Fitting a nanobody to a helical face of a DUF1659 protein

The chemical problem at this site is one of mixed character. A helix presents oily and aromatic side chains that favor burial, yet beside them sit an acid and several polar groups that need partners if water is displaced. Our target is a DUF1659 domain-containing protein from Bacilli, possibly just one domain of it.

Target sequence: MANVDFKEAVVRLTYDAGLTQDGKMIKKAKTYRNVKQTATADQLSELTGILSSFSSFPIIAAEKIETGNIQN

Starting nanobody: QVQLVESGGGLVQTGDSLRLSCAASGRTEYIHALGWFRQAPGKERELVAAISVRSPITYYADFAKGRFTISRDNAKNMLYLRMSSLKPEDTAVYYCAAAVIIRYGDRPVIKSYWGQGTQVTVSS

A model of the two together, with the target as the first chain:
């Protein structure tokens, strides 16, 4: 029987870090690993708020990325 | 409106344990999150661990997981970082940080406050 085993969950926050000399937007992303598989949407929202609150850059996006191992 | 003072740093040997402390004063009732950051020479400041004030949520960086523990004492307005199994690569200035919610009517604004840092040096 095939299954997908949890491997990892991460949160990726993307920030607006200003402009280059040429006027192009600089996007900076930070990845926070070791997010619990069981984290609820409310818990992820709170974690995102906590982590972003220490940055001086405005947040553009917050993403949950989950990977799994496909097993037989 | 929040002041943070770190203590507990010092020179230790590889494998030692050390507990950092951070005393918070001022308008501490508006703190919504606390954290420890570190900065080694020539590197950017990086998150070590963070803790929510209102919920059981904690976060640890990869290098800290399993070796470091963040905790707080609400009655004393203290934040702690217990570090065990210290390695030379843990050498850095460690900073305490607080995220504070400032409300203007219906528009909350989040502001962070930082301590001056405490040096941790781990010799081989």
């Amino acid at each position: 029987m095939a299954n997908v085993d949890f491997k990892e969950a991460v949160v990726r926050l993307t920030y607006d870090a200003g402009l280059t000399q040429d006027g192009k937007m600089i996007k900076k992303a930070k990845t926070y690993r070791n997010v619990k598989q069981t984290a609820t949407a409310d818990q992820l929202s709170e974690l995102t708020g906590i982590l972003s609150s220490f940055s001086s850059f405005p947040i553009i996006a917050a993403e949950k990325i989950e990977t799994g191992n496909i097993q037989n | 409106q929040v002041q943070l003072v770190e203590s507990g740093g010092g020179l230790v040997q590889t494998g030692d344990s050390l507990r950092l402390s951070c005393a918070a004063s001022g308008r501490t009732e508006y703190i919504h999150a606390l954290g420890w950051f570190r900065q080694a020479p020539g590197k950017e400041r990086e998150l070590v661990a963070a803790i929510s004030v209102r919920s059981p949520i904690t976060y640890y960086a990869d290098f800290a997981k399993g070796r470091f523990t963040i905790s707080r004492d609400n009655a004393k307005n203290m934040l702690y970082l217990r570090m065990s199994s210290l390695k030379p690569e843990d050498t850095a200035v460690y900073y305490c940080a607080a995220a504070v919610i400032i409300r203007y009517g219906d528009r909350p604004v989040i502001k962070s406050y930082w301590g001056q840092g405490t040096q941790v040096t781990v010799s081989s």

Every structure and outcome here is computed from models of the complex, and none is measured. Numbering runs sequentially along each chain, with no antibody scheme.

The target's helix supplies Gln43, Glu46, Leu47, Gly49, Ile50, Leu51, Ser53 and Phe54. Nearby are its Tyr32, on a strand, and Arg33 and Asn34, in a loop. The nanobody meets this surface with its three CDR loops and part of its framework. All changes are in the nanobody, and each mutant is compared with the parent, the best design so far.

Mutant 1 is Y59P+A97E. In CDR2, Tyr59 lies against the target's Tyr32, Leu47 and Leu51 and hydrogen-bonds to the backbone of its Arg33. In CDR3, Ala97 touches the target's Phe54. With these changes, the complex is predicted to form less readily. No dependable pose emerges. Losing the aromatic ring could be responsible, as could placing a charge beside Phe54.

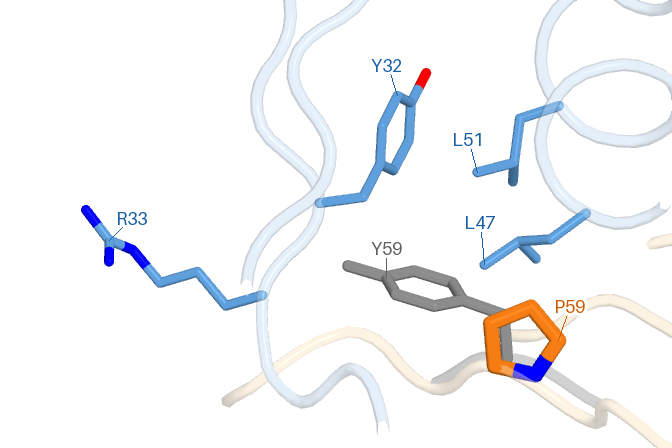
Y59P, laid onto the parent's pose, by target Tyr32, Arg33, Leu47 and Leu51, with the old side chain gray, the new orange and target residues blue. Each close-up shows one of several predicted models, with close polar atoms joined by dashes; the text follows the consensus of the predictions, so the two can differ.

Mutant 2 is L34I+S112G. Leu34 in CDR1 grazes the target's Phe54, while Ser112 in CDR3 grazes both Ser53 and Phe54. The predicted verdict is strongly detrimental. The model cannot settle on a placement, and such faint contacts hardly explain why. Altered loop support or flexibility is one possibility.

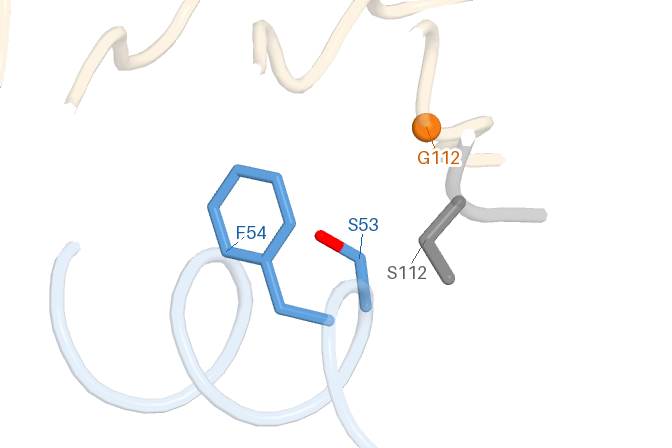
S112G beside target Ser53 and Phe54.

Mutant 3 is H32K+S52T. His32 in CDR1 has no steady partner, whereas Ser52 in CDR2 hydrogen-bonds to the target's Glu46 and touches Ile50. The computed call is much worse, with no reliable docking. Threonine keeps a hydroxyl, but its methyl may crowd that bond; alternatively, lysine's charge may suit this edge poorly.

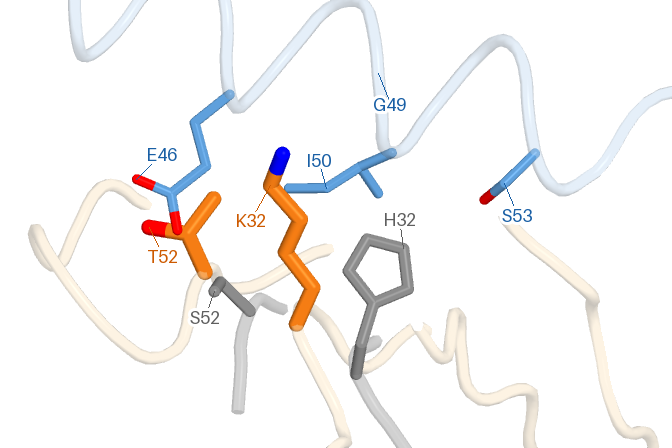
S52T and H32K with target Glu46, Gly49, Ile50 and Ser53.

Mutant 4 is A33P+A98F. Ala33 in CDR1 nestles against the target's Ile50 and Phe54, and Ala98 in CDR3 just brushes Phe54. Against the target, this pair is predicted to be highly unfavorable. The binding geometry becomes uncertain. Proline may distort a closely fitted backbone, or the new ring may lack room.

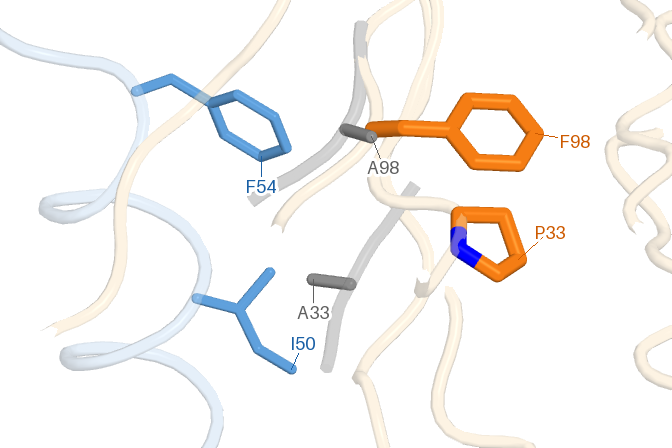
A33P and A98F, laid onto the parent's pose, near target Ile50 and Phe54.

Mutant 5 is S55A+Y59H. Ser55 in CDR2 donates a hydrogen bond to the target's Glu46, and Tyr59 covers the patch around the target's Tyr32. Predicted affinity goes sharply down, and no trustworthy complex appears. Alanine cannot make serine's bond, and histidine is shorter and more polar than tyrosine, so both ends of the contact may suffer.

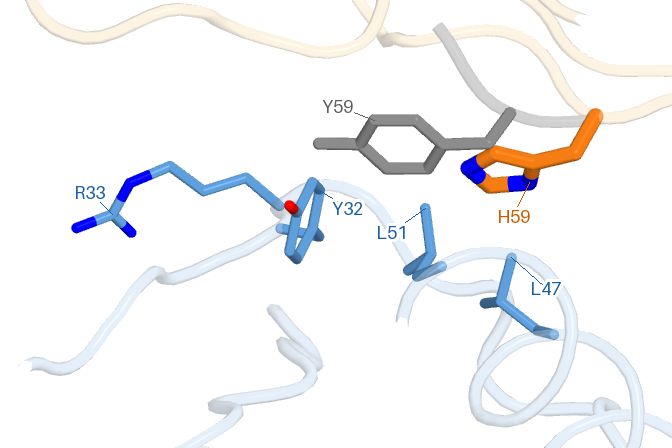
Y59H among target Tyr32, Arg33, Leu47 and Leu51.

Mutant 6 is H32Q+I110Y. His32 makes no lasting contact, and Ile110 in CDR3 rests on the target's Ser53. The modelled complex forms about as readily as before. Gln32 also finds no partner, and Tyr110 takes over the contact with Ser53. Position 110 apparently has room for a ring but gains little from it. We keep the parent.

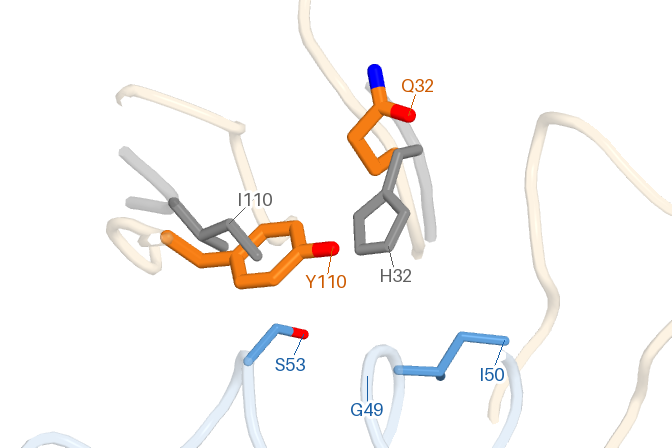
I110Y and H32Q near target Gly49, Ile50 and Ser53.

Mutant 7 is I57R+A97S. Ile57 in CDR2 lies along the target's Gln43, Glu46 and Ile50, while Ala97 meets Phe54. The computed verdict is severely detrimental, and the nanobody's position is left unresolved. Arginine might seem a natural partner for Glu46, but it replaces a compact hydrophobic group that probably fits the helix better. Serine's contribution cannot be separated.

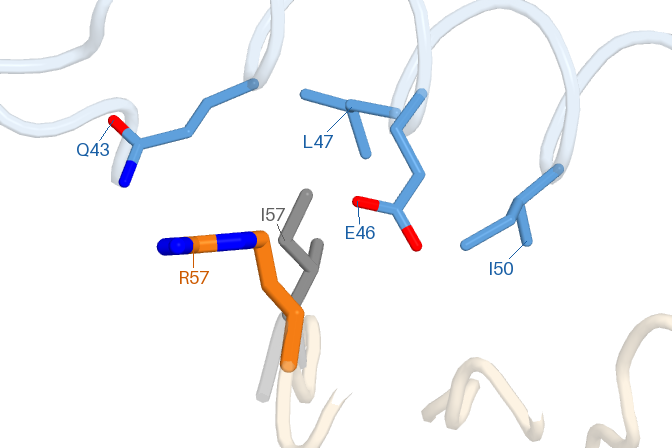
I57R with target Gln43, Glu46, Leu47 and Ile50.

Mutant 8 is A97T+A98M. Ala97 contacts the target's Phe54, which Ala98 only skims. The predicted call is no real difference, so the parent stays. Thr97 retains the contact, Met98 has no steady one, and the nanobody's Ala50 now presses on Phe54. Threonine's methyl may stand in for alanine's, and position 98 evidently can accept a longer, flexible chain.

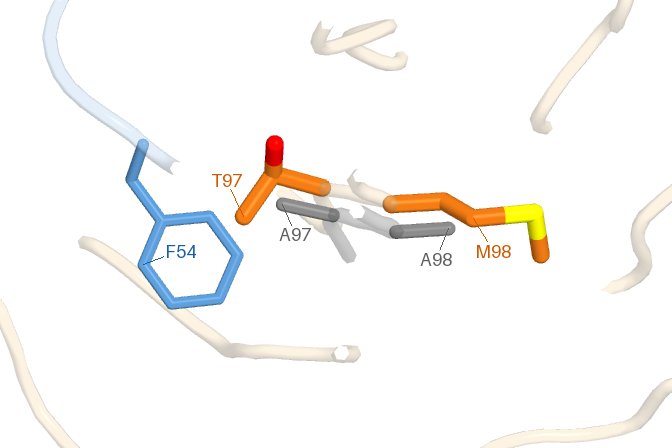
A97T and A98M beside target Phe54.

Mutant 9 is A50D+A97G. Ala50 in CDR2 lightly touches the target's Ile50 and Phe54, and Ala97 sits against Phe54. The pairing is predicted to be unfavorable, and it yields no convincing pose. Aspartate brings a charge toward an oily surface while glycine removes a contacting methyl. Either could weaken the enclosure around Phe54.

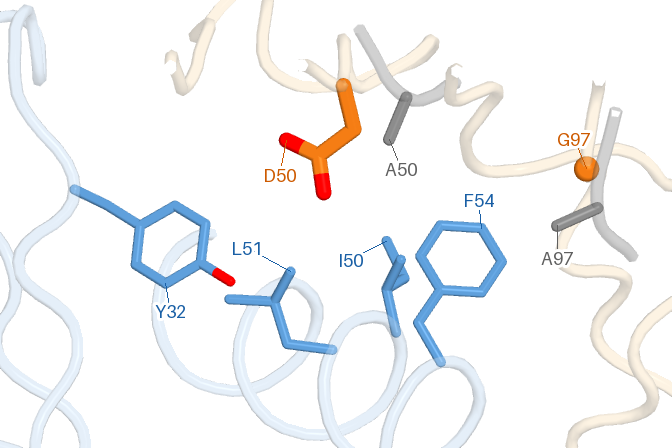
A50D and A97G with target Tyr32, Ile50, Leu51 and Phe54.

Mutant 10 is H32Y+A99T. His32 lacks a steady contact, and Ala99 in CDR3 touches the target's Ser53 and Phe54. Predicted affinity goes up. The nanobody's new Tyr32 lies over the target's Gly49, Ile50 and Ser53, while Thr99 keeps alanine's contacts and adds a hydrogen bond to Ser53. Glycine leaves an open spot on the helix that a flat ring can plausibly cover, and threonine suits a boundary between polar and oily groups. We cannot divide the credit, and both changes enter the new parent.

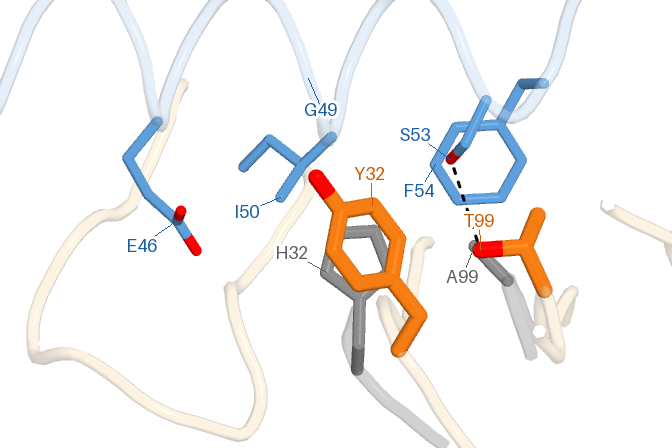
A99T and H32Y with target Glu46, Gly49, Ile50, Ser53 and Phe54.

Mutant 11 is S55P+Y59W. In this parent, Ser55 only brushes the target's Glu46, while Tyr59 retains its packing and its bond to the backbone of the target's Arg33. The complex is predicted to form far less readily, and no clear arrangement is found. Tryptophan is bulkier and lacks tyrosine's hydroxyl, while proline may bend CDR2 out of shape.

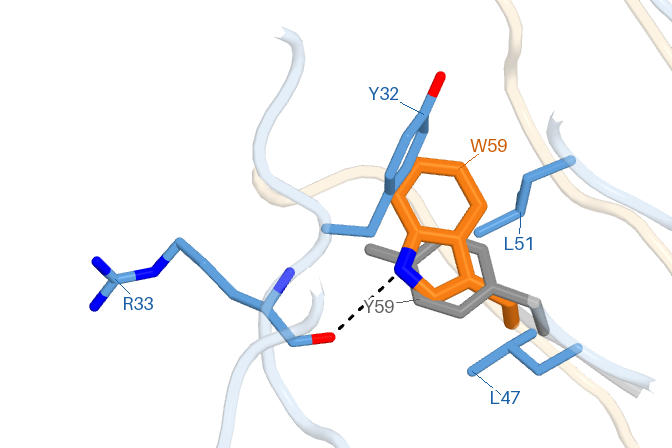
Y59W among target Tyr32, Arg33, Leu47 and Leu51.

Mutant 12 is Y30N+R54S. Neither Tyr30 in CDR1 nor Arg54 in CDR2 steadily touches the target. The computed verdict is inconsequential, and the parent is retained. Asn30 stays clear, and Ser54 makes only glancing contact with the target's Glu46. Both positions probably lie outside the working interface.

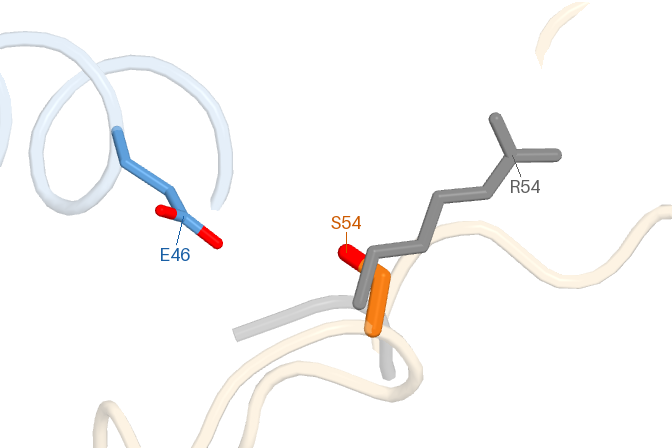
R54S near target Glu46.

Mutant 13 is S55E+I57P. Ser55 skims the target's Glu46, and Ile57 now lies against its Gln43, Glu46 and Leu47. The predicted call is far worse. Glu55 remains near Glu46, where like charges may repel, and Pro57 trades Gln43 for Ile50. Further off, Tyr59 loses its backbone hydrogen bond, and the nanobody's framework Leu47 leaves the target's Tyr32. The disturbance seems to spread beyond the changed residues.

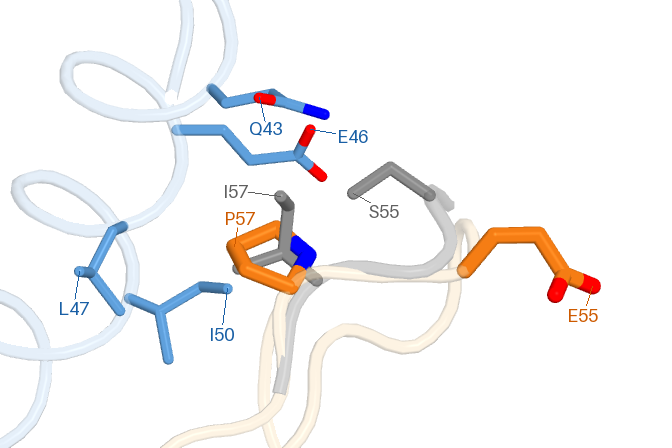
I57P and S55E with target Gln43, Glu46, Leu47 and Ile50.

Mutant 14 is L34Q+Y59G. Leu34 is marginally in touch with the target's Phe54, and Tyr59 spans its Tyr32, Leu47 and Leu51. The modelled effect is strongly unfavorable, with no credible docking. Glycine strips away the whole ring. Position 34 usually faces a nanobody's core, so a polar glutamine may also unsettle the fold.

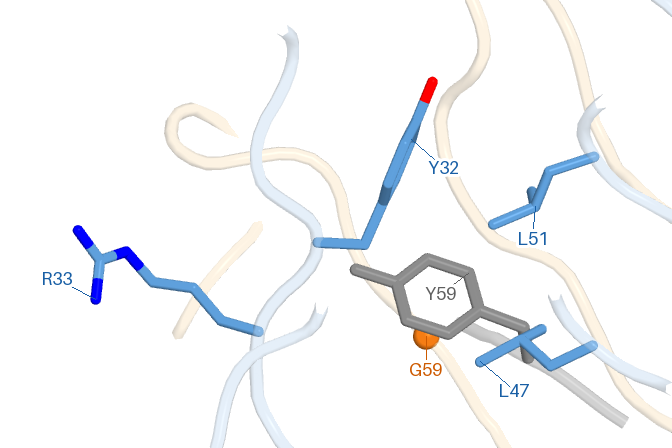
Y59G among target Tyr32, Arg33, Leu47 and Leu51.

Mutant 15 is Y59V+T99S. Tyr59 links the target's hydrophobic patch to its Arg33 backbone, while Thr99 bonds to Ser53 and packs against Ser53 and Phe54. Expected affinity drops steeply. Val59 reaches the target's Tyr32 and Leu47 but loses Leu51 and the hydrogen bond. Ser99 keeps its bond but packs only against Phe54. The nanobody's Tyr32 slips off Gly49 and Ser53, and its Ser52 off Ile50. Its Asp62 gains a salt bridge to Arg33 and its Trp114 meets Phe54, yet these apparently cannot offset the looser fit.

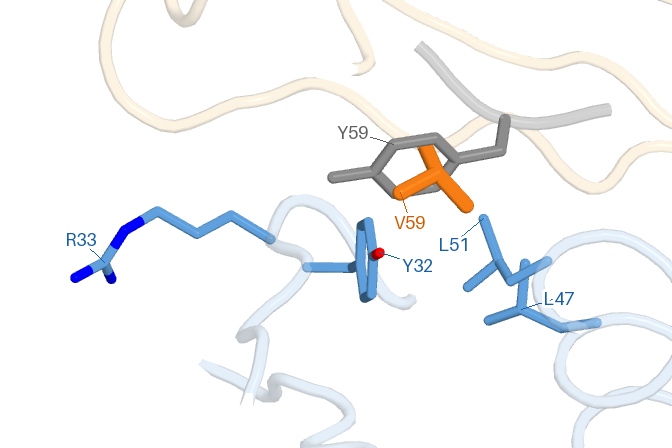
Y59V among target Tyr32, Arg33, Leu47 and Leu51.

Mutant 16 is L34F+I57F. Leu34 grazes the target's Phe54, and Ile57 contacts Gln43, Glu46 and Leu47. The complex is predicted to form less readily. Phe34 still only grazes, and Phe57 exchanges Gln43 for Ile50. The nanobody's Tyr32 loses Gly49 and Ser53, and its Ala33 loses Phe54. The added bulk may lever CDR1 away from the helix.

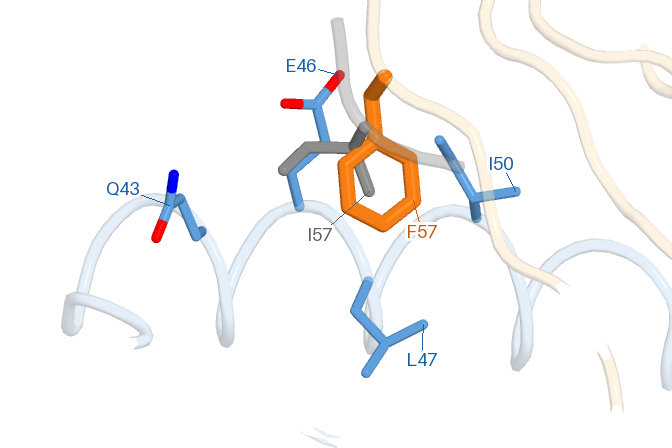
I57F with target Gln43, Glu46, Leu47 and Ile50.

Mutant 17 is V53W+S112L. Neither Val53 in CDR2 nor Ser112 in CDR3 has a steady target contact in this parent. The predicted verdict is beneficial. Leu112 now packs against the target's Phe54, Trp53 finds no lasting partner, and the nanobody's Ser52 gives up its contact with Ile50. Leucine plausibly helps bury the aromatic ring, although an indirect effect of tryptophan remains possible. Both changes are carried forward.

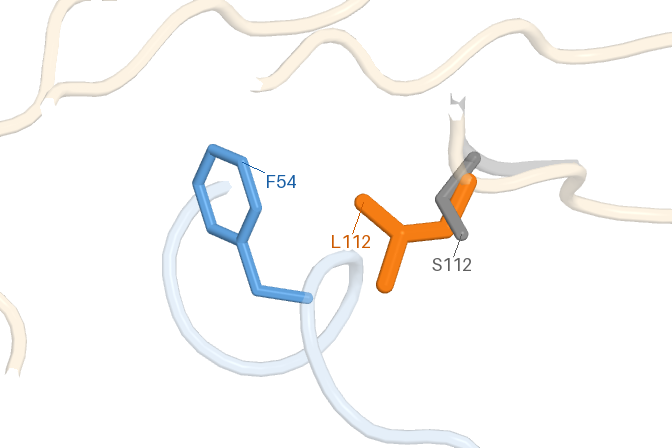
S112L beside target Phe54.

Mutant 18 is G35S+Y59F. Gly35 in CDR1 scarcely touches the target's Phe54, and Tyr59 still combines packing with its bond to the Arg33 backbone. The computed call is worse. Phe59 preserves the packing but loses the bond. Ser35 and the nanobody's Leu47 now contact Phe54, and its Asp62 forms a salt bridge with Arg33. Meanwhile its Tyr32 leaves Gly49 and Ser53, and its Ala33 leaves Phe54. The missing hydroxyl may matter, or serine may crowd Phe54 and displace CDR1.

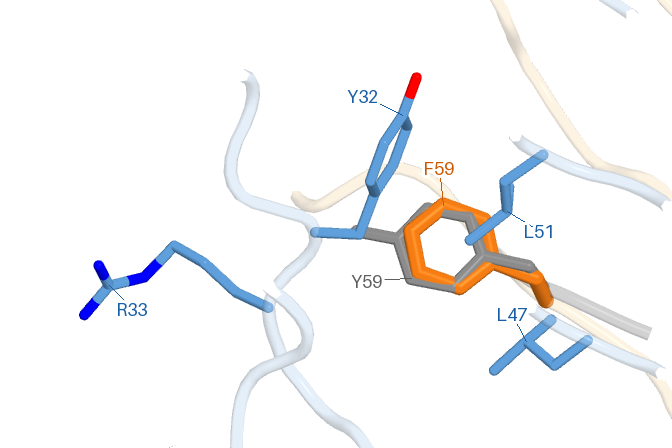
Y59F among target Tyr32, Arg33, Leu47 and Leu51.

The best design overall is mutant 17, which carries H32Y+V53W+A99T+S112L. It is predicted to bind far better than the starting nanobody, though its modelled interface is only moderately certain.

Final sequence: QVQLVESGGGLVQTGDSLRLSCAASGRTEYIYALGWFRQAPGKERELVAAISWRSPITYYADFAKGRFTISRDNAKNMLYLRMSSLKPEDTAVYYCAATVIIRYGDRPVIKLYWGQGTQVTVSS

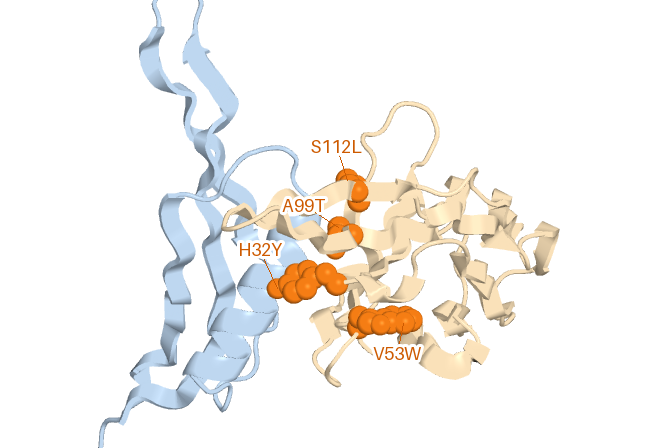
The final complex, with the target pale blue, the nanobody pale orange and the changed side chains as orange spheres.

So what does this target want? The predictions favor a snug, largely nonpolar enclosure for its Phe54, built from the nanobody's Ala33, Phe37, Ala97, Thr99 and Leu112. Along the same helix, they favor tyrosine at nanobody position 32 to cover Gly49, Ile50 and Ser53, and threonine at 99 to combine packing with a bond to Ser53. The target's Glu46 is best met by the small hydroxyl side chains of Ser52 and Ser55, with a compact Ile57 alongside.

At the other end, the models favor tyrosine at position 59, whose ring covers the target's Tyr32, Leu47 and Leu51 while it bonds to the Arg33 backbone. Every mutant replacing it fares worse, although each carries a second change. The nanobody's framework completes this side, with Leu47 against the target's Tyr32, and Asp62 and Lys65 at its Asn34.

Nanobody positions 30, 54 and 110 appear more forgiving. The predictions argue against charges beside the target's Phe54, an acid facing its Glu46, prolines in the contacting loops, and disturbing the nanobody's Leu34. Because the changes come in pairs, these remain inferences, but they point toward extending the contact along the helix while preserving the fit already there.